# Reading the mutations in a minibinder for a DUF72 protein

The target is a DUF72 domain-containing protein from a Gammaproteobacteria bacterium: MSETHSPQLKLGTIGWEQGFEADHFYPDDLPEDWRLTYLSNELDRVAIPVLALQGVDEETVEEWEEDTHEQFRFYLWATSSDTPSQVAEALEKLSPLGEKLCAVLSEQPLTLNFSTVLLQPQTLKETMGEIQLLSVGGEVAIVEAQQELSPMVMRELLERLKGQQVDTLLFVPEAGLIANLANAETISALLG

The starting binder has 64 residues: MSKEQIKRRKELKKELKKLVLEENKEATPEFIKQGEFTNLEVFAFRKESFGELVKEAEAMIAAV

Here is the predicted structure of the unmutated complex.
Amino acid sequence: MSETHSPQLKLGTIGWEQGFEADHFYPDDLPEDWRLTYLSNELDRVAIPVLALQGVDEETVEEWEEDTHEQFRFYLWATSSDTPSQVAEALEKLSPLGEKLCAVLSEQPLTLNFSTVLLQPQTLKETMGEIQLLSVGGEVAIVEAQQELSPMVMRELLERLKGQQVDTLLFVPEAGLIANLANAETISALLG
Amino acid sequence: MSKEQIKRRKELKKELKKLVLEENKEATPEFIKQGEFTNLEVFAFRKESFGELVKEAEAMIAAV
């Protein structure tokens, strides 16, 4: 019996602010400082791009830790445009997250003073009909889907991720996000 | 606004965020039991419920 991973697929997004308007993800008139709490109400994971941390201070990161449920986890996503110095600076900014910061997802090889697994893409861009699969590490996949995926395409995606032992699926927020999250949850439970 | 009032509002807001998370997390079962709602419709009901709870929470914060 493995005690290291949840058997249930964890769902999340890239960020919680940009790209969410296209699908009306948040309740009308929701104050911006409630957005992360709402995301945590619906999802278990979020990845923060290094660039999104520009101008963010320590008190704000402390609030992110406090505003999410106890099993919620953050990833830091380092794209190919981020230097190792920028990633290291971002990690220091995120120190108030403590154990909630669970991994750095990196598009490039990095050497960091951080004890959590550094995940790198193994299959970068692959087209499955309406989607691009942006990144698959050992445990995490990032998907960009510009529209709602059909249930058949979603099932095929989830079966592939299960075969690769991916336990976390992150969506880039675009039109169709709500339907994709809902369908991923339902189909994943059926495959379980 | 006094330093004490600012602190009280901040603390109340954090407590209310936790409460709203707990209340909304448990809100859904009756809709599912009737089988008349898609997953998308269930999401919309939870979203609306969350929005209503936040409006109440913000009114409580503003009263402090």
């Amino acid at each position: 019996m493995s005690e290291t991973h949840s058997p249930q697929l964890k769902l999340g997004t890239i960020g919680w602010e940009q790209g969410f308007e296209a699908d009306h993800f948040y309740p009308d008139d929701l104050p911006e400082d409630w957005r992360l709490t709402y995301l945590s109400n619906e999802l278990d994971r979020v990845a923060i791009p290094v660039l999104a941390l520009q101008g963010v201070d320590e008190e704000t990161v402390e609030e992110w830790e406090e505003d999410t449920h106890e099993q919620f986890r953050f990833y830091l996503w380092a794209t190919s445009s981020d230097t190792p110095s920028q990633v290291a600076e971002a990690l220091e900014k995120l120190s108030p997250l403590g154990e909630k910061l669970c991994a750095v997802l990196s598009e490039q090889p990095l050497t960091l003073n951080f004890s959590t697994v550094l995940l790198q893409p193994q299959t970068l861009k692959e087209t499955m009909g309406e989607i691009q699969l942006l990144s698959v590490g050992g445990e995490v996949a990032i998907v960009e889907a510009q529209q709602e995926l059909s249930p058949m395409v979603m099932r095929e995606l989830l079966e592939r991720l299960k075969g690769q032992q991916v336990d976390t699926l992150l969506f880039v927020p675009e039109a169709g996000l709500i339907a994709n999250l809902a369908n991923a949850e339902t189909i994943s439970a059926l495959l379980g | 606004m006094s330093k004490e009032q600012i602190k009280r509002r901040k603390e109340l807001k954090k407590e209310l965020k936790k409460l709203v998370l707990e209340e909304n997390k448990e809100a859904t079962p009756e809709f599912i039991k009737q089988g008349e709602f898609t997953n998308l419709e269930v999401f919309a009901f939870r979203k609306e419920s969350f929005g209503e709870l936040v409006k109440e929470a913000e009114a409580m914060i503003a009263a402090v």

The site includes a hydrophobic stretch of the target (F25, Y26, P27, L30, P31, W34, Y38), a neighbouring helix bearing I178 and A182, and acidic residues such as D33, E42, E59, E66 and D67. The binder meets it with two helices.

All structures and binding effects here are computed, not measured. Each variant is compared with the parent sequence, the best design so far.

## K47L

What follows when a helix 2 lysine becomes leucine?

Result: Predicted binding is unchanged. K47 hydrogen-bonds to the backbone of target H24 and lies against Y26, P27 and Y38. Leucine keeps Y38 and trades the rest for F25 and I178, so hydrophobic contact may offset the lost bond. The parent stays.

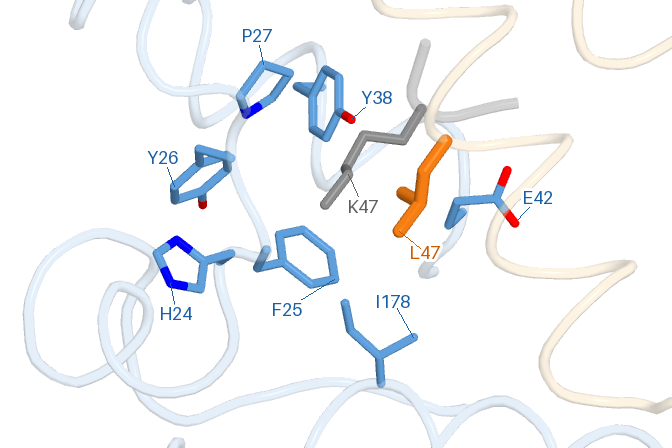
K47L near target H24, F25, Y38 and I178, with the old side chain gray, the new one orange and target residues blue. Dashes in these pictures mark polar contacts in a single prediction; some don't hold up in repeat predictions, and the text doesn't count them.

## F50L

How does leucine compare with phenylalanine in helix 2?

Result: Predicted affinity is lower. The F50 ring spans target L30, W34, T37, Y38 and N41, whereas leucine reaches only Y38 and N41. It seems too small to cover this surface, and F50 is retained.

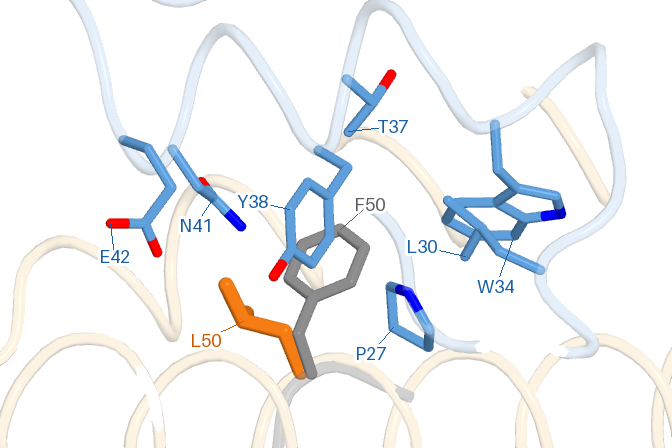
F50L with target L30, W34, T37, Y38 and N41.

## F43S + R46M

What if serine and methionine enter helix 2 together?

Result: The modelled interface deteriorates. F43 rests against target F25, E42 and I178, but serine only grazes E42. Uncharged methionine gives up R46's salt bridge to E42. Either loss could be responsible, and neither mutation is kept.

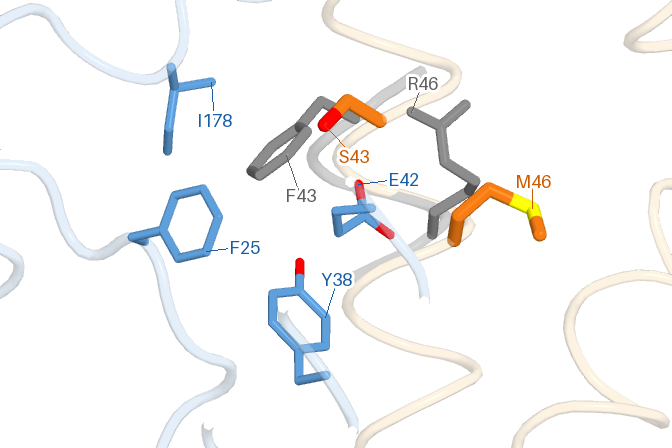
F43S + R46M with target F25, E42 and I178.

## F43L + G51V

What do leucine and valine do at these helix 2 positions?

Result: Predicted binding is much weaker. L43 loses target F25 and scarcely reaches E42 and I178. V51 presses against target P27, which glycine only brushed. Poorer filling at 43 or crowding at 51 could explain the drop. The pair is discarded.

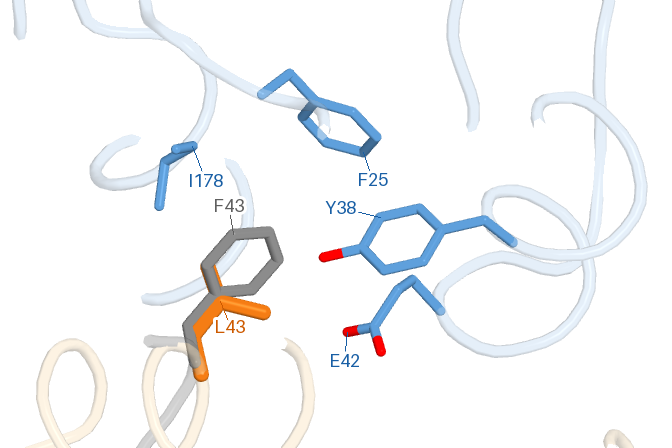
F43L with target F25, E42 and I178.

## V54Y

What happens with an aromatic ring later in helix 2?

Result: The variant is far less likely to bind, by the model. Tyrosine touches the same target residues as valine (L30, P31, W34), while binder K47 loses target Y26. These contacts explain little, though the ring may be too bulky. V54 stays.

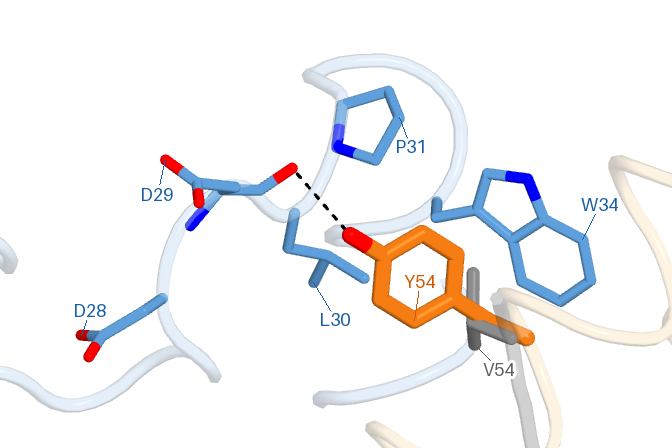
V54Y with target L30, P31 and W34.

## K14Q + E58D

How does the binder respond to a polar swap in each helix?

Result: Predicted affinity is much lower. Neutral Q14 cannot form K14's salt bridge to target E66, while D58 preserves the hydrogen bond to target W34. The missing bridge is a plausible cause, but the mutations are not tested separately. Both are dropped.

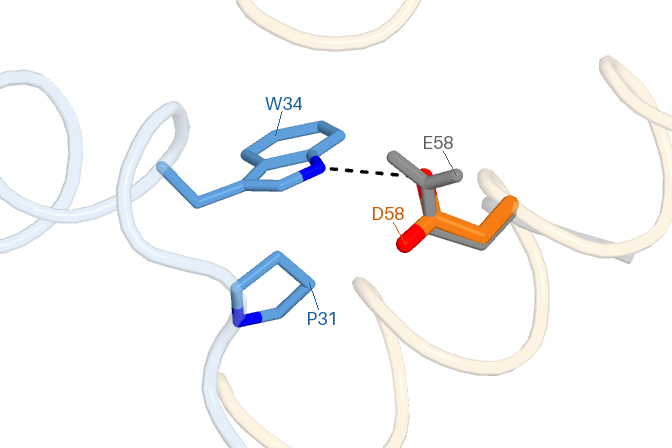
E58D with target P31 and W34.

## L40Y + E58L

What comes of tyrosine and leucine at opposite ends of helix 2?

Result: Predicted binding is essentially unchanged. Y40 holds target I178 but loses A179. L58 exchanges the hydrogen bond to target W34 for contact with P31, and removes a negative charge near D33. Gains and losses may cancel. The parent stands.

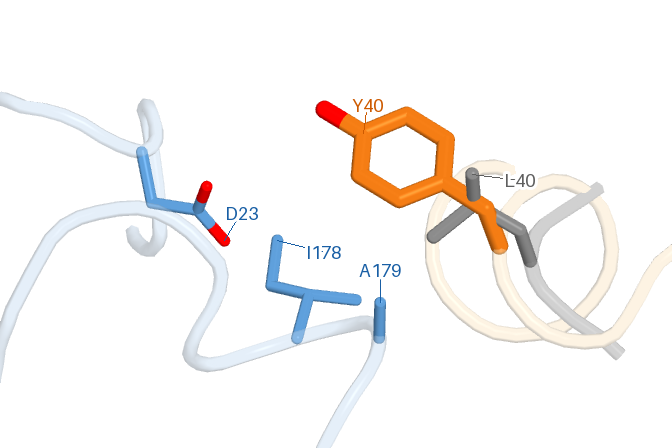
L40Y with target D23, I178 and A179.

## K47R + F50L

What if arginine at 47 accompanies leucine at 50?

Result: Predicted binding is greatly reduced. L50 again misses target L30, W34 and T37. R47 hydrogen-bonds to the backbone of target H24 and F25 but no longer lies against Y26, P27 or Y38. The drop exceeds that of F50L alone, suggesting that arginine adds a cost despite its bonds. Neither is kept.

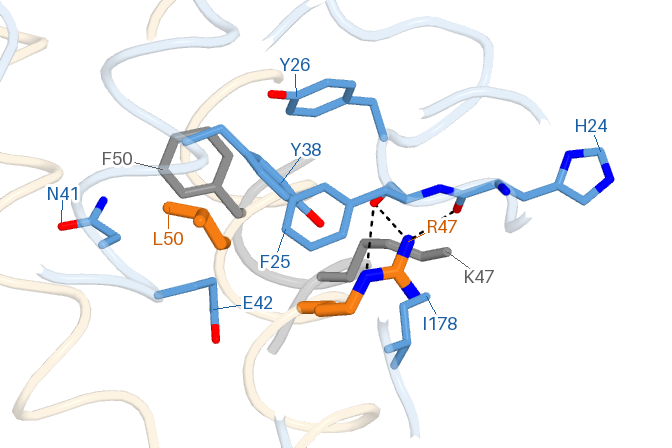
K47R + F50L with target H24, F25, Y38 and N41.

## L19E + E23I

What happens when a hydrophobic and an acidic position in helix 1 switch character?

Result: The modelled interface improves. Neither position touches the target steadily, before or after. Elsewhere, binder K10 gains a salt bridge to target E63, and binder L40 reaches target A182. That bridge also appears in variants with weaker predicted binding, so the cause is unclear. Both mutations enter the parent sequence.

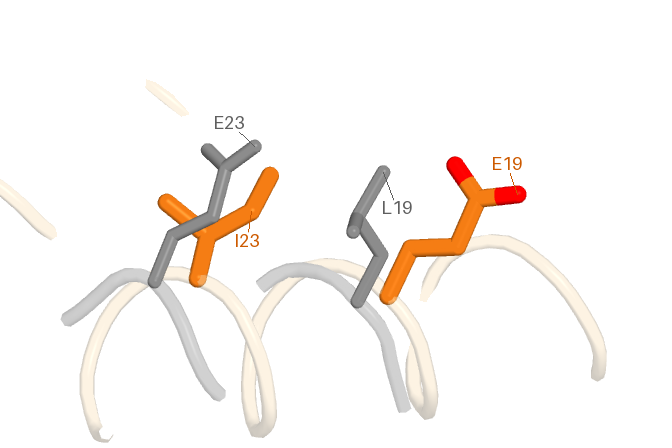
L19E + E23I, with no target residue close enough to draw.

## P29V

How does valine compare with proline in helix 1?

Result: Predicted binding is stronger. Neither residue has a steady target contact, and binder N24 and F50 actually lose their packing against target N41. Contacts do not explain the gain, but valine restores a backbone NH and may suit the local fold better. P29V is carried forward.

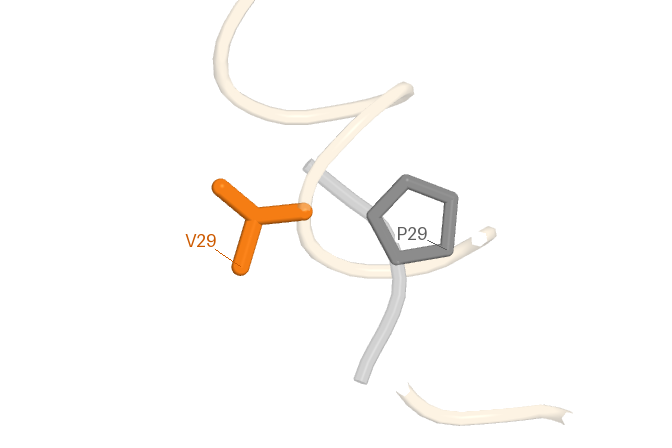
P29V, with no target residue close enough to draw.

## A59K + M60K

What do two lysines near the end of helix 2 do?

Result: Predicted affinity is about the same. Old and new side chains alike lack steady target contacts. Positive charge without a partner seems to offer little, even against an acidic target. The parent is retained.

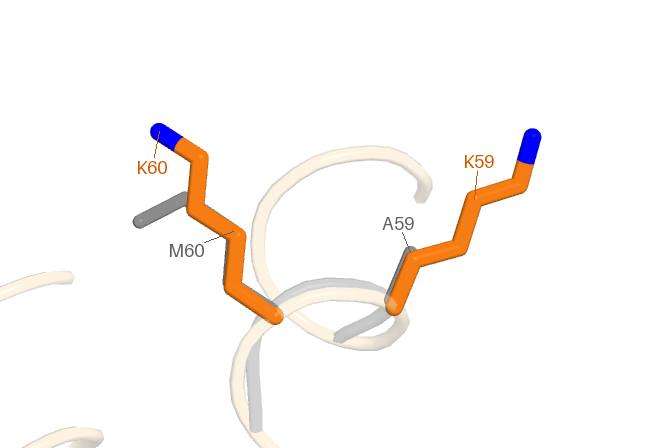
A59K + M60K, with no target residue close enough to draw.

## I6E

What if a glutamate appears early in helix 1?

Result: Predicted binding is unchanged. Neither isoleucine nor glutamate engages the target steadily, which probably explains the tolerance. I6 stays.

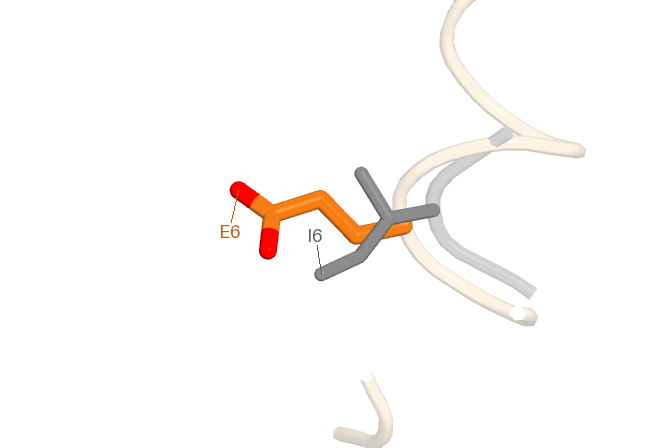
I6E, with no target residue close enough to draw.

## L16P + E58Q

What follows from proline in helix 1 and glutamine in helix 2?

Result: By the model, this variant is far less likely to bind. In the parent, L16 grazes target W34 and E58 hydrogen-bonds to it. The variant cannot be placed reliably, so its contacts are unknown. A mid-helix proline may disrupt the fold, although E58Q could contribute. Both are discarded.

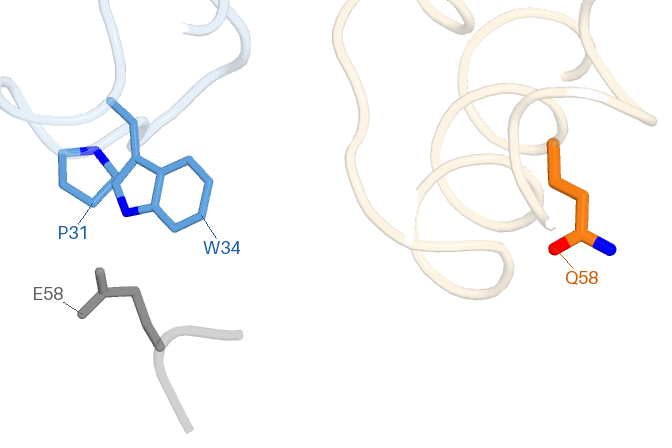
E58Q with target P31 and W34, the variant laid onto the parent's pose.

## F43M + S49L

How do methionine and leucine fare together in helix 2?

Result: Predicted affinity is higher. M43 leaves target F25 and E42, keeps I178 and adds A182, while binder N39 gains contact with target E185. Flexible methionine may fit this helix in a way that serine and leucine do not. Position 49 has no steady target contact, but leucine could stabilize the binder's helix, so the credit cannot be assigned. Both mutations join the parent.

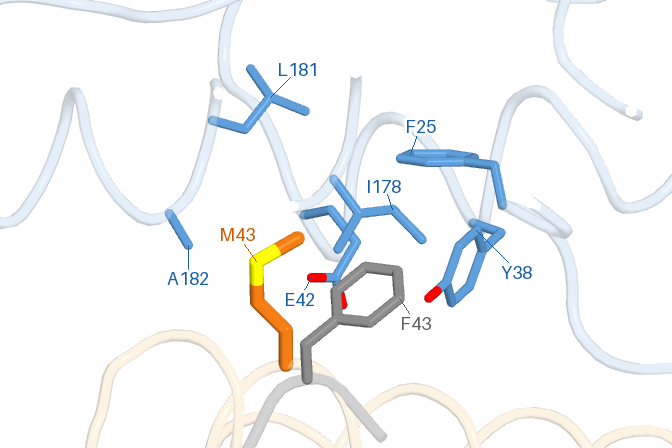
F43M with target F25, E42, I178 and A182.

## V54T

What if valine gives way to a polar residue of similar shape?

Result: Predicted binding is about the same. Threonine, branched like valine, maintains contact with target L30, P31 and W34. Alongside V54Y, this suggests that size matters more here than strict hydrophobicity. V54 is retained.

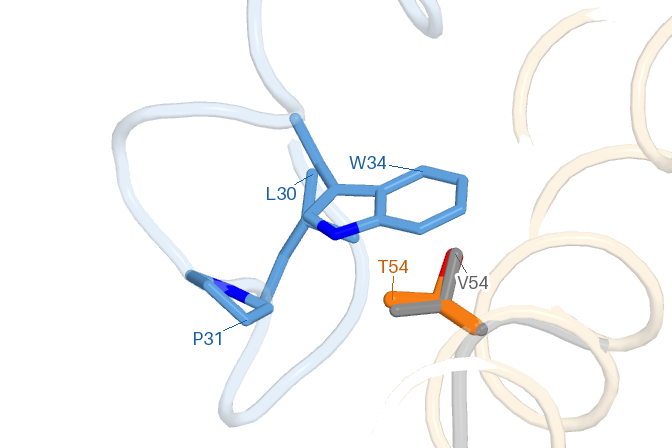
V54T with target L30, P31 and W34.

## What this target wants

The best design carries L19E + E23I + P29V + F43M + S49L, and its predicted binding is much stronger than at the start: MSKEQIKRRKELKKELKKEVLEINKEATVEFIKQGEFTNLEVMAFRKELFGELVKEAEAMIAAV

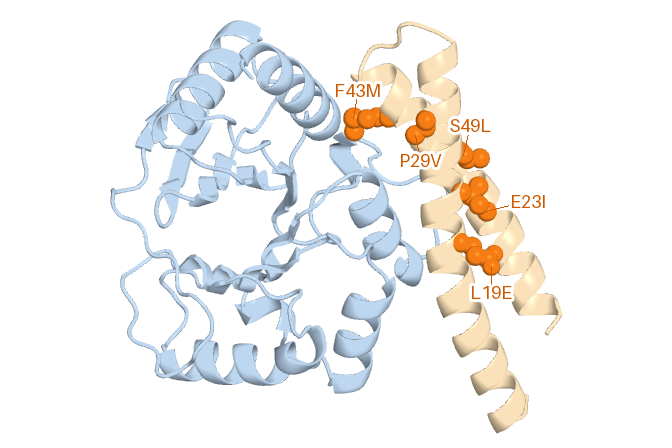
The final complex, with the target pale blue, the binder pale orange and side chains that differ from the start as orange spheres.

The predictions favor a large aromatic at binder position 50 and a compact, branched residue at 54, covering target L30 and W34. Binder V20 and A57 also flank W34. Against target I178 and A182, they favor hydrophobic L40 and M43, the latter tested only alongside L49. Position 47 accepts lysine or leucine.

Around this core, the modelled interface pairs binder K10, K13, K14, K17 and R46 with target E59, D33, E66, D67 and E42, respectively. Positive charge seems most useful where it has such a partner. Positions without direct contacts also deserve attention, as E19 with I23, and V29, improve predicted binding.

The predictions argue against leucine at 50 and tyrosine at 54. With less certainty, because these mutations come in pairs, they also disfavor arginine at 47, serine or leucine at 43, valine at 51, proline at 16 and losing the salt bridges from 14 and 46.